The target is the flagellar biosynthesis protein FlgN from Gammaproteobacteria.

Target sequence: MMPSTATQLENVIDNGIDGASRLLACLGRERAALETQDATQLLELAGEKQACLDELEKLEAQRTDLLQQRKLGNDDAGMQRLLDGTRSAANWQRYLDLAARCQAENQTNGAIIRLRHQQISAALAVISGERQSTYGPSGDRPAAQSRALAQA

Starting binder: MDDDDEVAEDVFADADDDSRSFAEALFFRIRYNSRFRDRLTLLEITILPLFDALKSGHDPDVKDEIAEIIKELIRELDDVVRRFVRYLRED

Folding the sequences together gives this model.
């Protein structure tokens, strides 16, 4: 027996909350691993993040299919129509809040790795003897850096 | 023009599609950013041990091989960083 549209929507949203919560935890672990420079953990987390995102992608496709079955747009108005008469509206908002929190953590992790990259580039410049070793869009920076390494 | 501009154009054009939900756009962005971070991490953890080996007392032929590997990885790292910086400016 096929579950009702309301039951299918409830399951998709509940699984979405679980999936977004797992992604958020994974991003938090990534942040900690970035701060402690734990390479083994970072490599392990790479797979875990992609698995979480694969599941969330599948759930988003299921949600979109429910909207299409009702001839509703994939937007705020369509979701409000799909949620009408259900008990899922609060959980939908929790899901959206979790997704936004995931993006905020993602942005923080991006900032941390950008800073770490700058530190690695500076360390390379010191060892190569290249003053003001800067990375830039041009290729002359890598060529100058490589020449300095050959001198070492 | 280099391929950095073309890649960003493809991904961001789809991310702004009116058929995508708020959550879809966020998770797509997180996946894209995460792949860049993961690639940077891989390159950096590969370079650091080689960099330490270069400072060690290996014979000159071994040092030359290590230096060539490091130069190749630095070129890859620079390419990844350029793509990531361009993506952030459009984010």
């Amino acid at each position: 027996m096929m579950p009702s549209t309301a039951t299918q929507l409830e399951n998709v949203i509940d699984n979405g909350i679980d999936g977004a919560s797992r992604l958020l935890a994974c991003l938090g672990r990534e942040r900690a691993a970035l701060e402690t420079q734990d390479a083994t953990q970072l490599l392990e987390l790479a797979g875990e993040k992609q698995a979480c995102l694969d599941e969330l992608e599948k759930l988003e496709a299921q949600r979109t299919d429910l909207l299409q079955q009702r001839k509703l747009g994939n937007d705020d108005a369509g979701m409000q129509r799909l949620l009408d008469g259900t008990r899922s509206a609060a959980n939908w908002q929790r899901y959206l809040d979790l997704a936004a929190r995931c993006q905020a953590e993602n942005q923080t992790n991006g900032a941390i790795i950008r800073l770490r990259h700058q530190q690695i580039s500076a360390a390379l410049a010191v060892i190569s003897g290249e003053r003001q070793s800067t990375y830039g869009p041009s290729g002359d920076r890598p060529a100058a850096q490589s020449r300095a390494l050959a001198q070492a | 023009m280099d391929d950095d501009d073309e890649v960003a154009e493809d991904v961001f054009a789809d991310a702004d599609d009116d058929s995508r939900s708020f959550a879809e756009a966020l998770f797509f962005r997180i996946r894209y950013n995460s792949r860049f971070r993961d690639r940077l991490t891989l390159l950096e953890i590969t370079i650091l041990p080689l960099f330490d080996a270069l400072k060690s007392g290996h014979d000159p032929d071994v040092k030359d091989e290590i230096a060539e590997i490091i130069k190749e990885l630095i070129r890859e790292l620079d390419d990844v960083v350029r793509r990531f910086v361009r993506y952030l400016r459009e984010d």

All structures and binding changes described here are computational predictions, and none has been confirmed by measurement.

Round 1 makes the binder mutation Phe27Arg, which is predicted to destabilize the complex severely. Phe27, on the binder's second helix, lies among the target's Leu23, Leu53, Leu56, Tyr95 and Ala99. With arginine there, no reliable binding pose emerges. This hydrophobic pocket probably needs a bulky nonpolar occupant, which a flexible, charged side chain cannot supply.

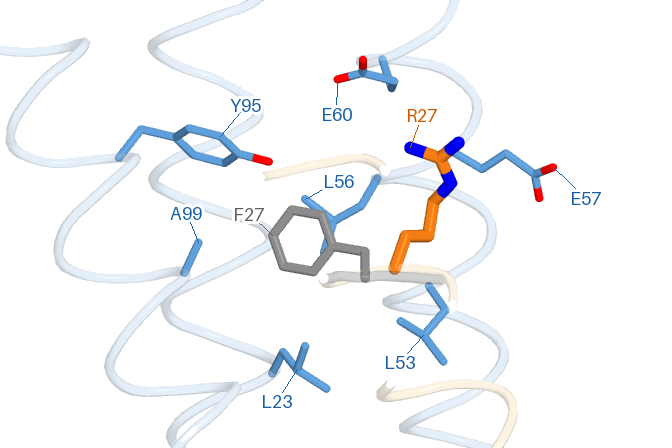
Phe27Arg near target Leu23, Leu53, Leu56 and Tyr95, with the old side chain in gray, the new one in orange and target residues in blue. The close-ups each come from a single predicted structure, whose polar contacts are dashed; the text follows the consensus of the predictions, so the two can differ.

Round 2 tries Asp38Lys, and predicted binding is reduced. The binder's Asp38 forms a salt bridge with target Lys49, although it also sits near the like charge of Glu30. Lysine keeps the contact with target Ala46 but gives up the bridge and forms none with Glu30. Pairing with Lys49 seems to matter more than relieving the repulsion.

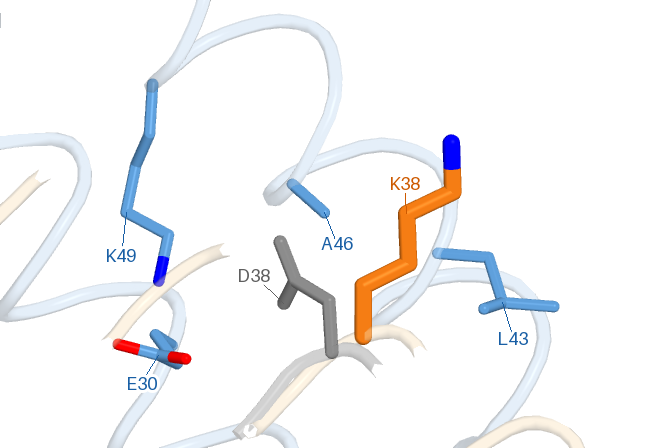
Asp38Lys with target Glu30, Ala46 and Lys49.

In round 3, Arg37Gln has a negative predicted effect. The binder's arginine makes a salt bridge with target Glu30, hydrogen bonds to both the side chain and backbone of Asn106, and rests against Asn109, Gly110 and Ile113. Glutamine retains only the Ile113 contact, probably because it is shorter and uncharged. The starting binder remains the best design so far.

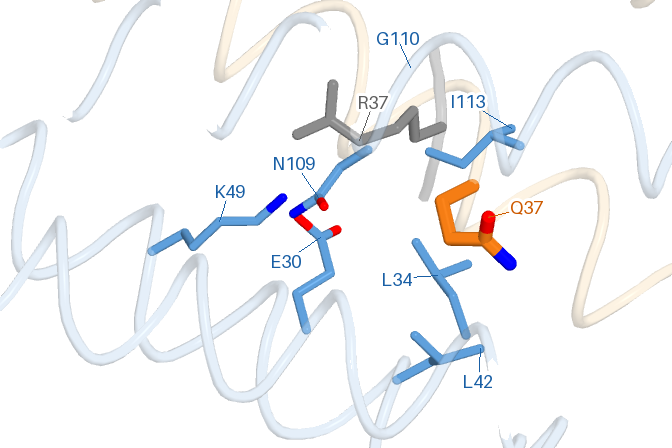
Arg37Gln among target Glu30, Asn109, Gly110 and Ile113.

Round 4 introduces Phe27Gly, which is predicted to be very damaging. Again the binder has no dependable pose. Glycine leaves the pocket around target Leu23, Leu53 and Tyr95 unfilled and may also weaken the binder's helix. Since it adds no charge, the common thread with arginine appears to be the loss of the ring.

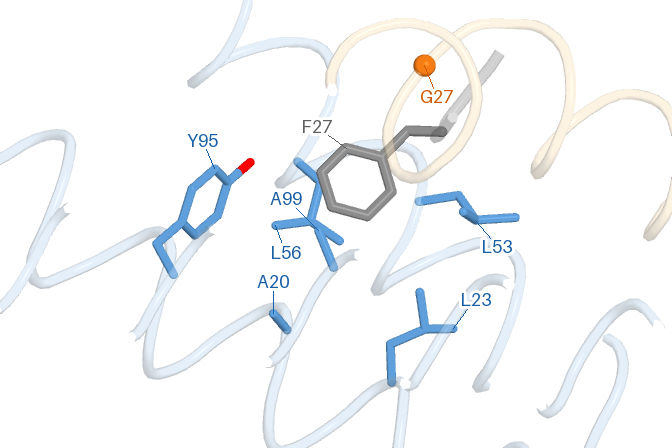
Phe27Gly with target Leu23, Leu53, Leu56, Tyr95 and Ala99.

Round 5 combines Ala23Val/Arg29Leu, and predicted binding is essentially unchanged. The binder's Val23 keeps alanine's contact with target Tyr95 and also reaches Glu60, while Leu29 leans on target Gln103 as arginine did. Nearby, binder Ser21 loses its hydrogen bond to Glu60. The extra nonpolar surface brings no net benefit, and the pair is not kept.

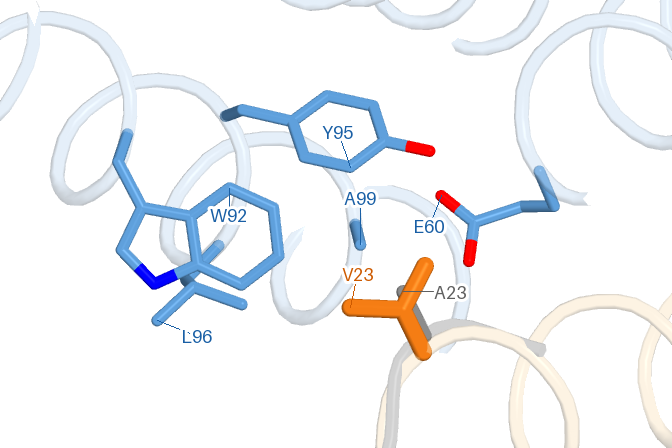
Ala23Val beside target Glu60 and Tyr95.

Glu44Ile, in round 6, is predicted to stabilize the complex. The binder's glutamate forms a salt bridge with target Arg116 and touches Ile120. Isoleucine gives up the bridge but packs against Ile113, Arg116 and Ile120. With isoleucines on either side, this stretch of target helix probably gains more from nonpolar cover than from an ion pair. The mutation becomes part of the best design so far.

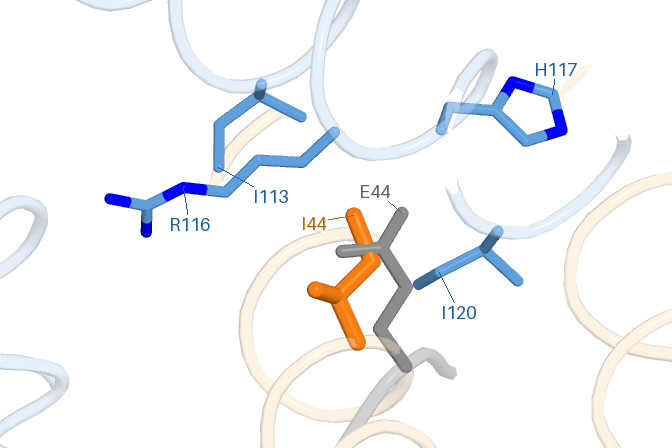
Glu44Ile against target Ile113, Arg116, His117 and Ile120.

Round 7 adds Ser21Ala/Val81Lys, and the predicted effect is positive. Alanine in the binder's loop loses serine's hydrogen bonds to target Glu60 and Arg63. On the third helix, Lys81 hydrogen bonds to target His117, where valine only packed. The pose also shifts, bringing binder Phe27 against target Cys102 and binder Ile44 against His117. The gain cannot be assigned to either mutation alone, and both are carried forward.

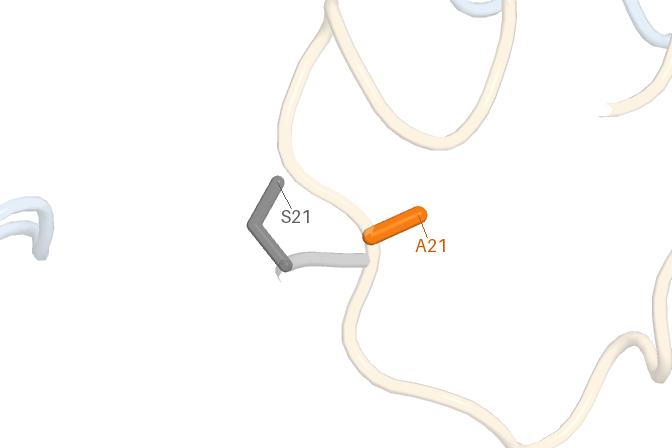
Ser21Ala, with the old binder superimposed on the new pose and no target residue close enough to draw.

For round 8 the mutation is Leu48Thr, which is predicted to be harmful. Leu48, a turn beyond Ile44 on the binder's second helix, packs against target Arg116 and Ile120. Threonine merely grazes Gln37 and Ile120 on the target. The shorter, more polar side chain probably leaves this patch poorly covered.

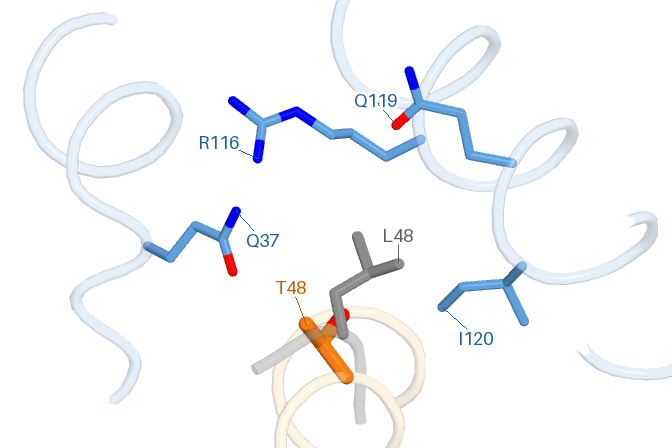
Leu48Thr near target Gln37, Arg116 and Ile120.

Round 9 tests Ala67Leu, and predicted binding stays about the same. Ala67, on the binder's third helix, has no consistent contact with the target, and leucine only brushes target Arg131. Added bulk at this edge of the interface seems to find little to pack against, so alanine stays.

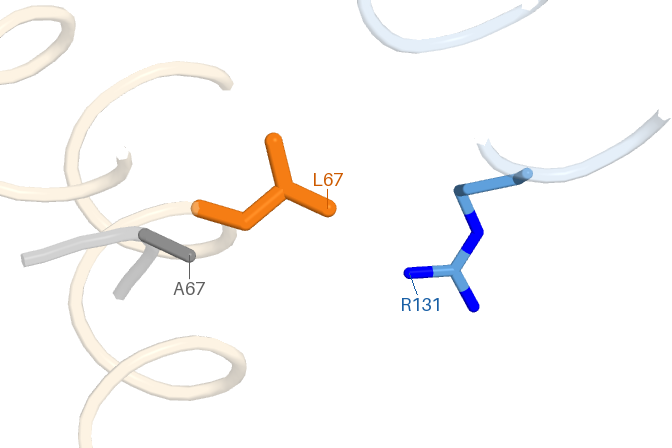
Ala67Leu near target Arg131.

Phe84Tyr, the mutation in round 10, is predicted to be harmless but brings no gain. Neither ring makes lasting contact with the target from this position on the binder's third helix, so the added hydroxyl has no partner there. It is not adopted.

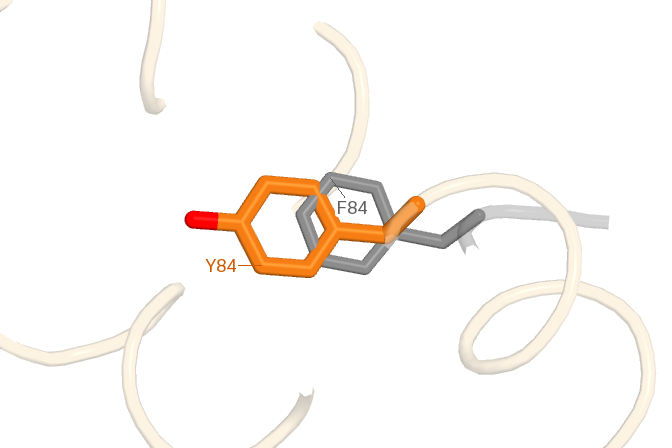
Ile44's neighbouring helix at the Phe84Tyr site, with no target residue close enough to draw.

In round 11, Ile74Phe is predicted to be advantageous. From the binder's third helix, isoleucine contacts only target Leu124, whereas phenylalanine spreads across Ile120, Ser121 and Leu124. The larger ring plausibly fills spare room along this largely nonpolar face of the target helix. Although binder Arg31 loses its packing on target Leu53, Phe74 joins Ala21, Ile44 and Lys81 in the best design so far.

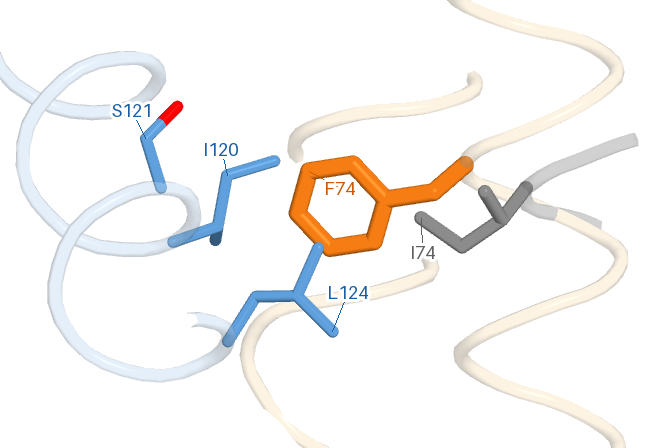
Ile74Phe against target Ile120, Ser121 and Leu124.

Round 12 pairs Leu48Asp/Asp78Thr, and the predicted effect is negative. The binder's Asp48 gains a hydrogen bond to target Gln37 and a salt bridge with Arg116, but loses leucine's packing on Arg116 and Ile120. Thr78 only skims target His117, and binder Phe12 loses contact with target Ile113 and His117. The two mutations are not separated, but together with Leu48Thr the result suggests that polar contacts do not replace nonpolar bulk at position 48.

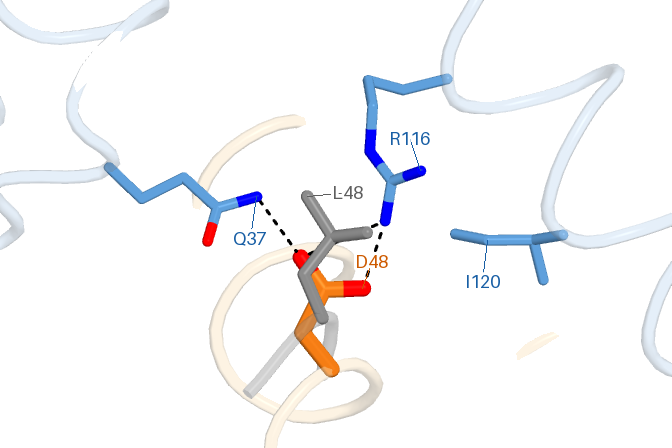
Leu48Asp with target Gln37, Arg116 and Ile120.

Round 13 applies Arg37Gln to the best design so far, where it is again predicted to destabilize the complex. Here the binder's arginine has no salt bridge to target Glu30. Glutamine keeps a hydrogen bond to target Asn106 and touches Gly110 and Ile113, but loses the bond to the Asn106 backbone. The pose shifts, and the binder's first helix loses both the Glu9 salt bridge to target Arg114 and Phe12's packing on Ile113 and His117. That backbone bond is lost in both glutamine variants, so it may be central to arginine's role.

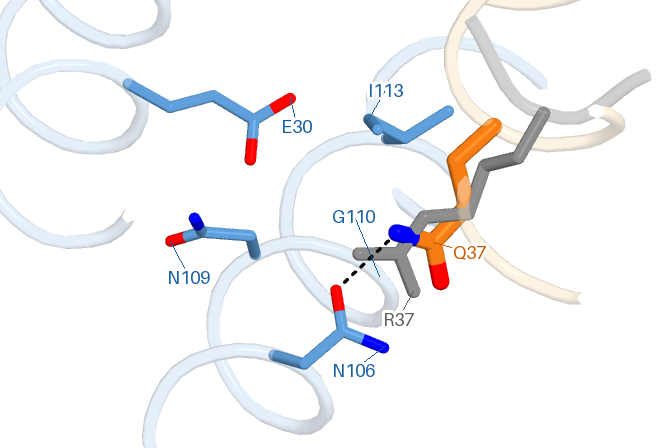
Arg37Gln with target Asn106, Gly110 and Ile113.

With Asp14Asn/Phe51Tyr in round 14, predicted binding is reduced. The binder's loop residue Asp14 hydrogen bonds to target Asn106, while asparagine makes only glancing contact with Gln103 and Gln107. Binder Phe51 lies across target Ile120, Ala123, Leu124 and Ile127, and tyrosine keeps just Ala123 and Ile127. Its hydroxyl may be a poor fit for this nonpolar surface, but either mutation could account for the decline.

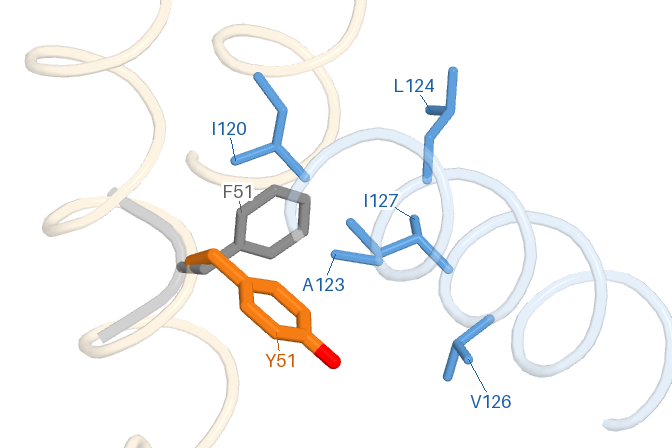
Phe51Tyr beside target Ile120, Ala123, Leu124 and Ile127.

Round 15 brings in Glu6Pro/Leu54Arg, which is predicted to be highly damaging. The binder's Arg54 keeps leucine's contact with target Ile127 and adds a salt bridge to Glu130, while position 6 has no regular target contact before or after. These local contacts do not explain so large a drop. Proline may disturb the binder's first helix, since the pose shifts and Glu9 loses its bridge to target Arg114, but its effect is not isolated.

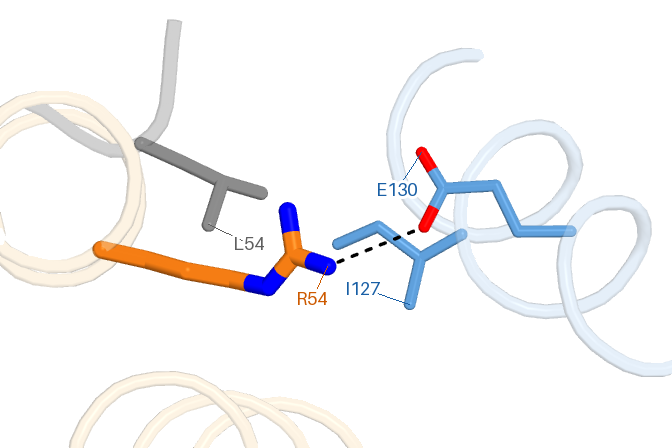
Leu54Arg with target Ile127 and Glu130.

Arg20Gly, in round 16, is predicted to be tolerated, with little change either way. Arg20 sits in the binder's loop and only just reaches target Asp97 and Ala100. Glycine loses even those faint contacts, which apparently contribute little. The best design so far keeps its arginine.

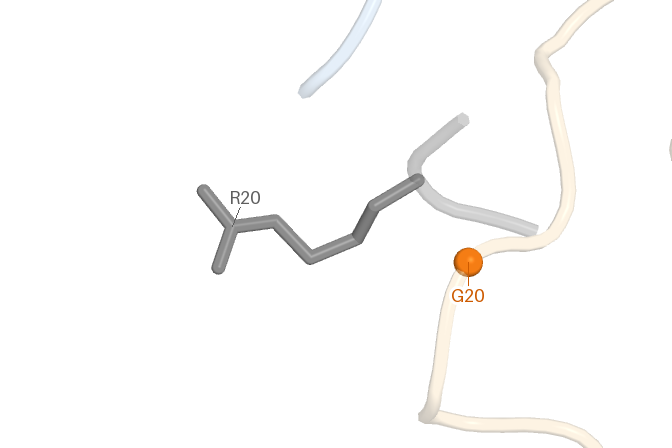
Arg20Gly, with the old binder overlaid on the new pose and no target residue near enough to show.

In round 17, Asp10Val/Leu42Arg is predicted to be harmful. Binder position 10 makes no steady target contact with either side chain. The binder's Leu42 nestles against the target's Ala39, Leu42 and Leu43, and arginine retains only Leu43. Binder Phe12 and Thr41 also lose their packing on target Ile113. A charge on this nonpolar patch is the likelier cause, though Val10 may contribute.

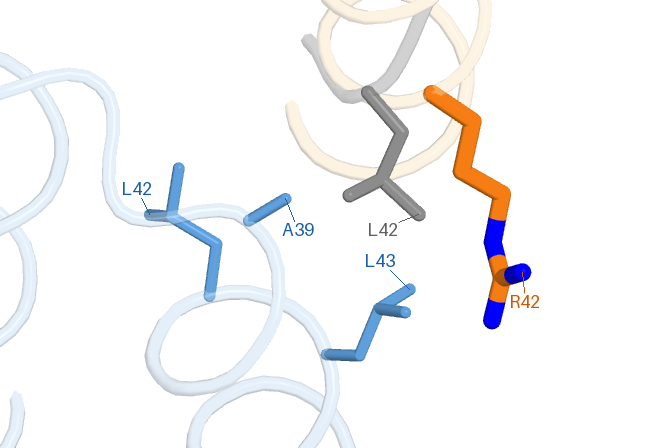
Binder Leu42Arg facing the target's Ala39, Leu42 and Leu43.

Round 18 makes Arg37His/Phe51Gly, and the predicted effect is strongly negative. No credible pose is found. Histidine probably lacks the reach for arginine's hydrogen bonds to target Asn106, and glycine removes the ring that covers target Ile120, Ala123, Leu124 and Ile127. Two well-connected binder positions change at once, so their shares of the loss are unknown.

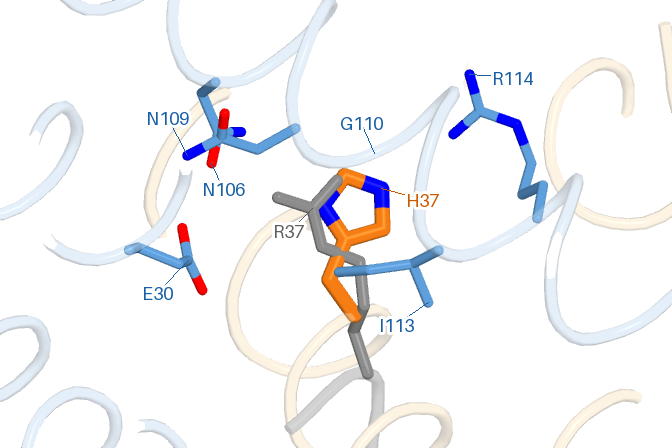
Arg37His near target Glu30, Asn106, Gly110 and Ile113.

The best design overall is the one from round 11, carrying Ser21Ala/Glu44Ile/Ile74Phe/Val81Lys. Its predicted binding is much improved over the start, and its interface is modelled with confidence.

Final binder: MDDDDEVAEDVFADADDDSRAFAEALFFRIRYNSRFRDRLTLLIITILPLFDALKSGHDPDVKDEIAEIIKELFRELDDVKRRFVRYLRED

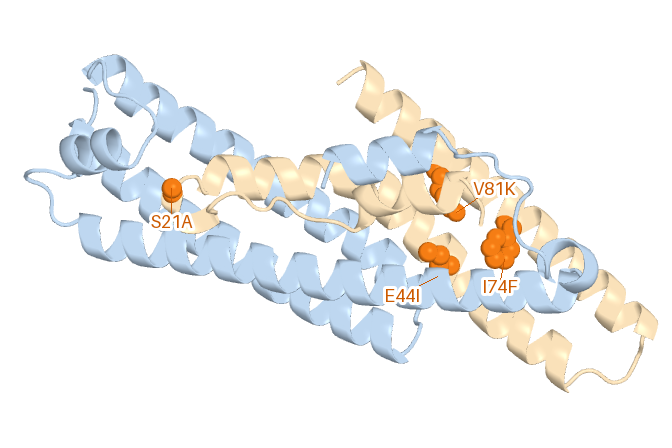
The final complex, with the target in pale blue, the binder in pale orange and the side chains that differ from the start as orange spheres.

For FlgN, the predictions favor a long binder helix with nonpolar anchors toward both ends. At one end, binder Phe27 fills the pocket formed by target Leu23, Leu53, Leu56, Tyr95, Ala99 and Cys102. At the other, the target face running from Ile113 through Ile120 and Leu124 to Ile127 favors sizeable hydrophobic side chains: the binder's Ile44, Leu48 and Phe51, joined by Phe74 from the third helix. Binder Leu42 appears best left nonpolar against the target's Ala39, Leu42 and Leu43.

Between the anchors, the predictions favor specific polar partners: arginine at binder position 37 for target Asn106, and aspartate at 38 for target Lys49. Binder Asp14 at target Asn106 and binder Lys81 at target His117 are compatible with good predicted binding, though neither is tested alone.

The changes to avoid are removing the ring at position 27, shortening Arg37, reversing the charge at 38 and putting short polar residues at 48. Replacing Phe51 and placing proline in the first helix also look risky, on the evidence of paired mutations. A salt bridge is no guarantee of better predicted binding, especially where it costs hydrophobic packing, and the substitutions tried at the binder's peripheral positions 20, 67 and 84 offer no predicted gain.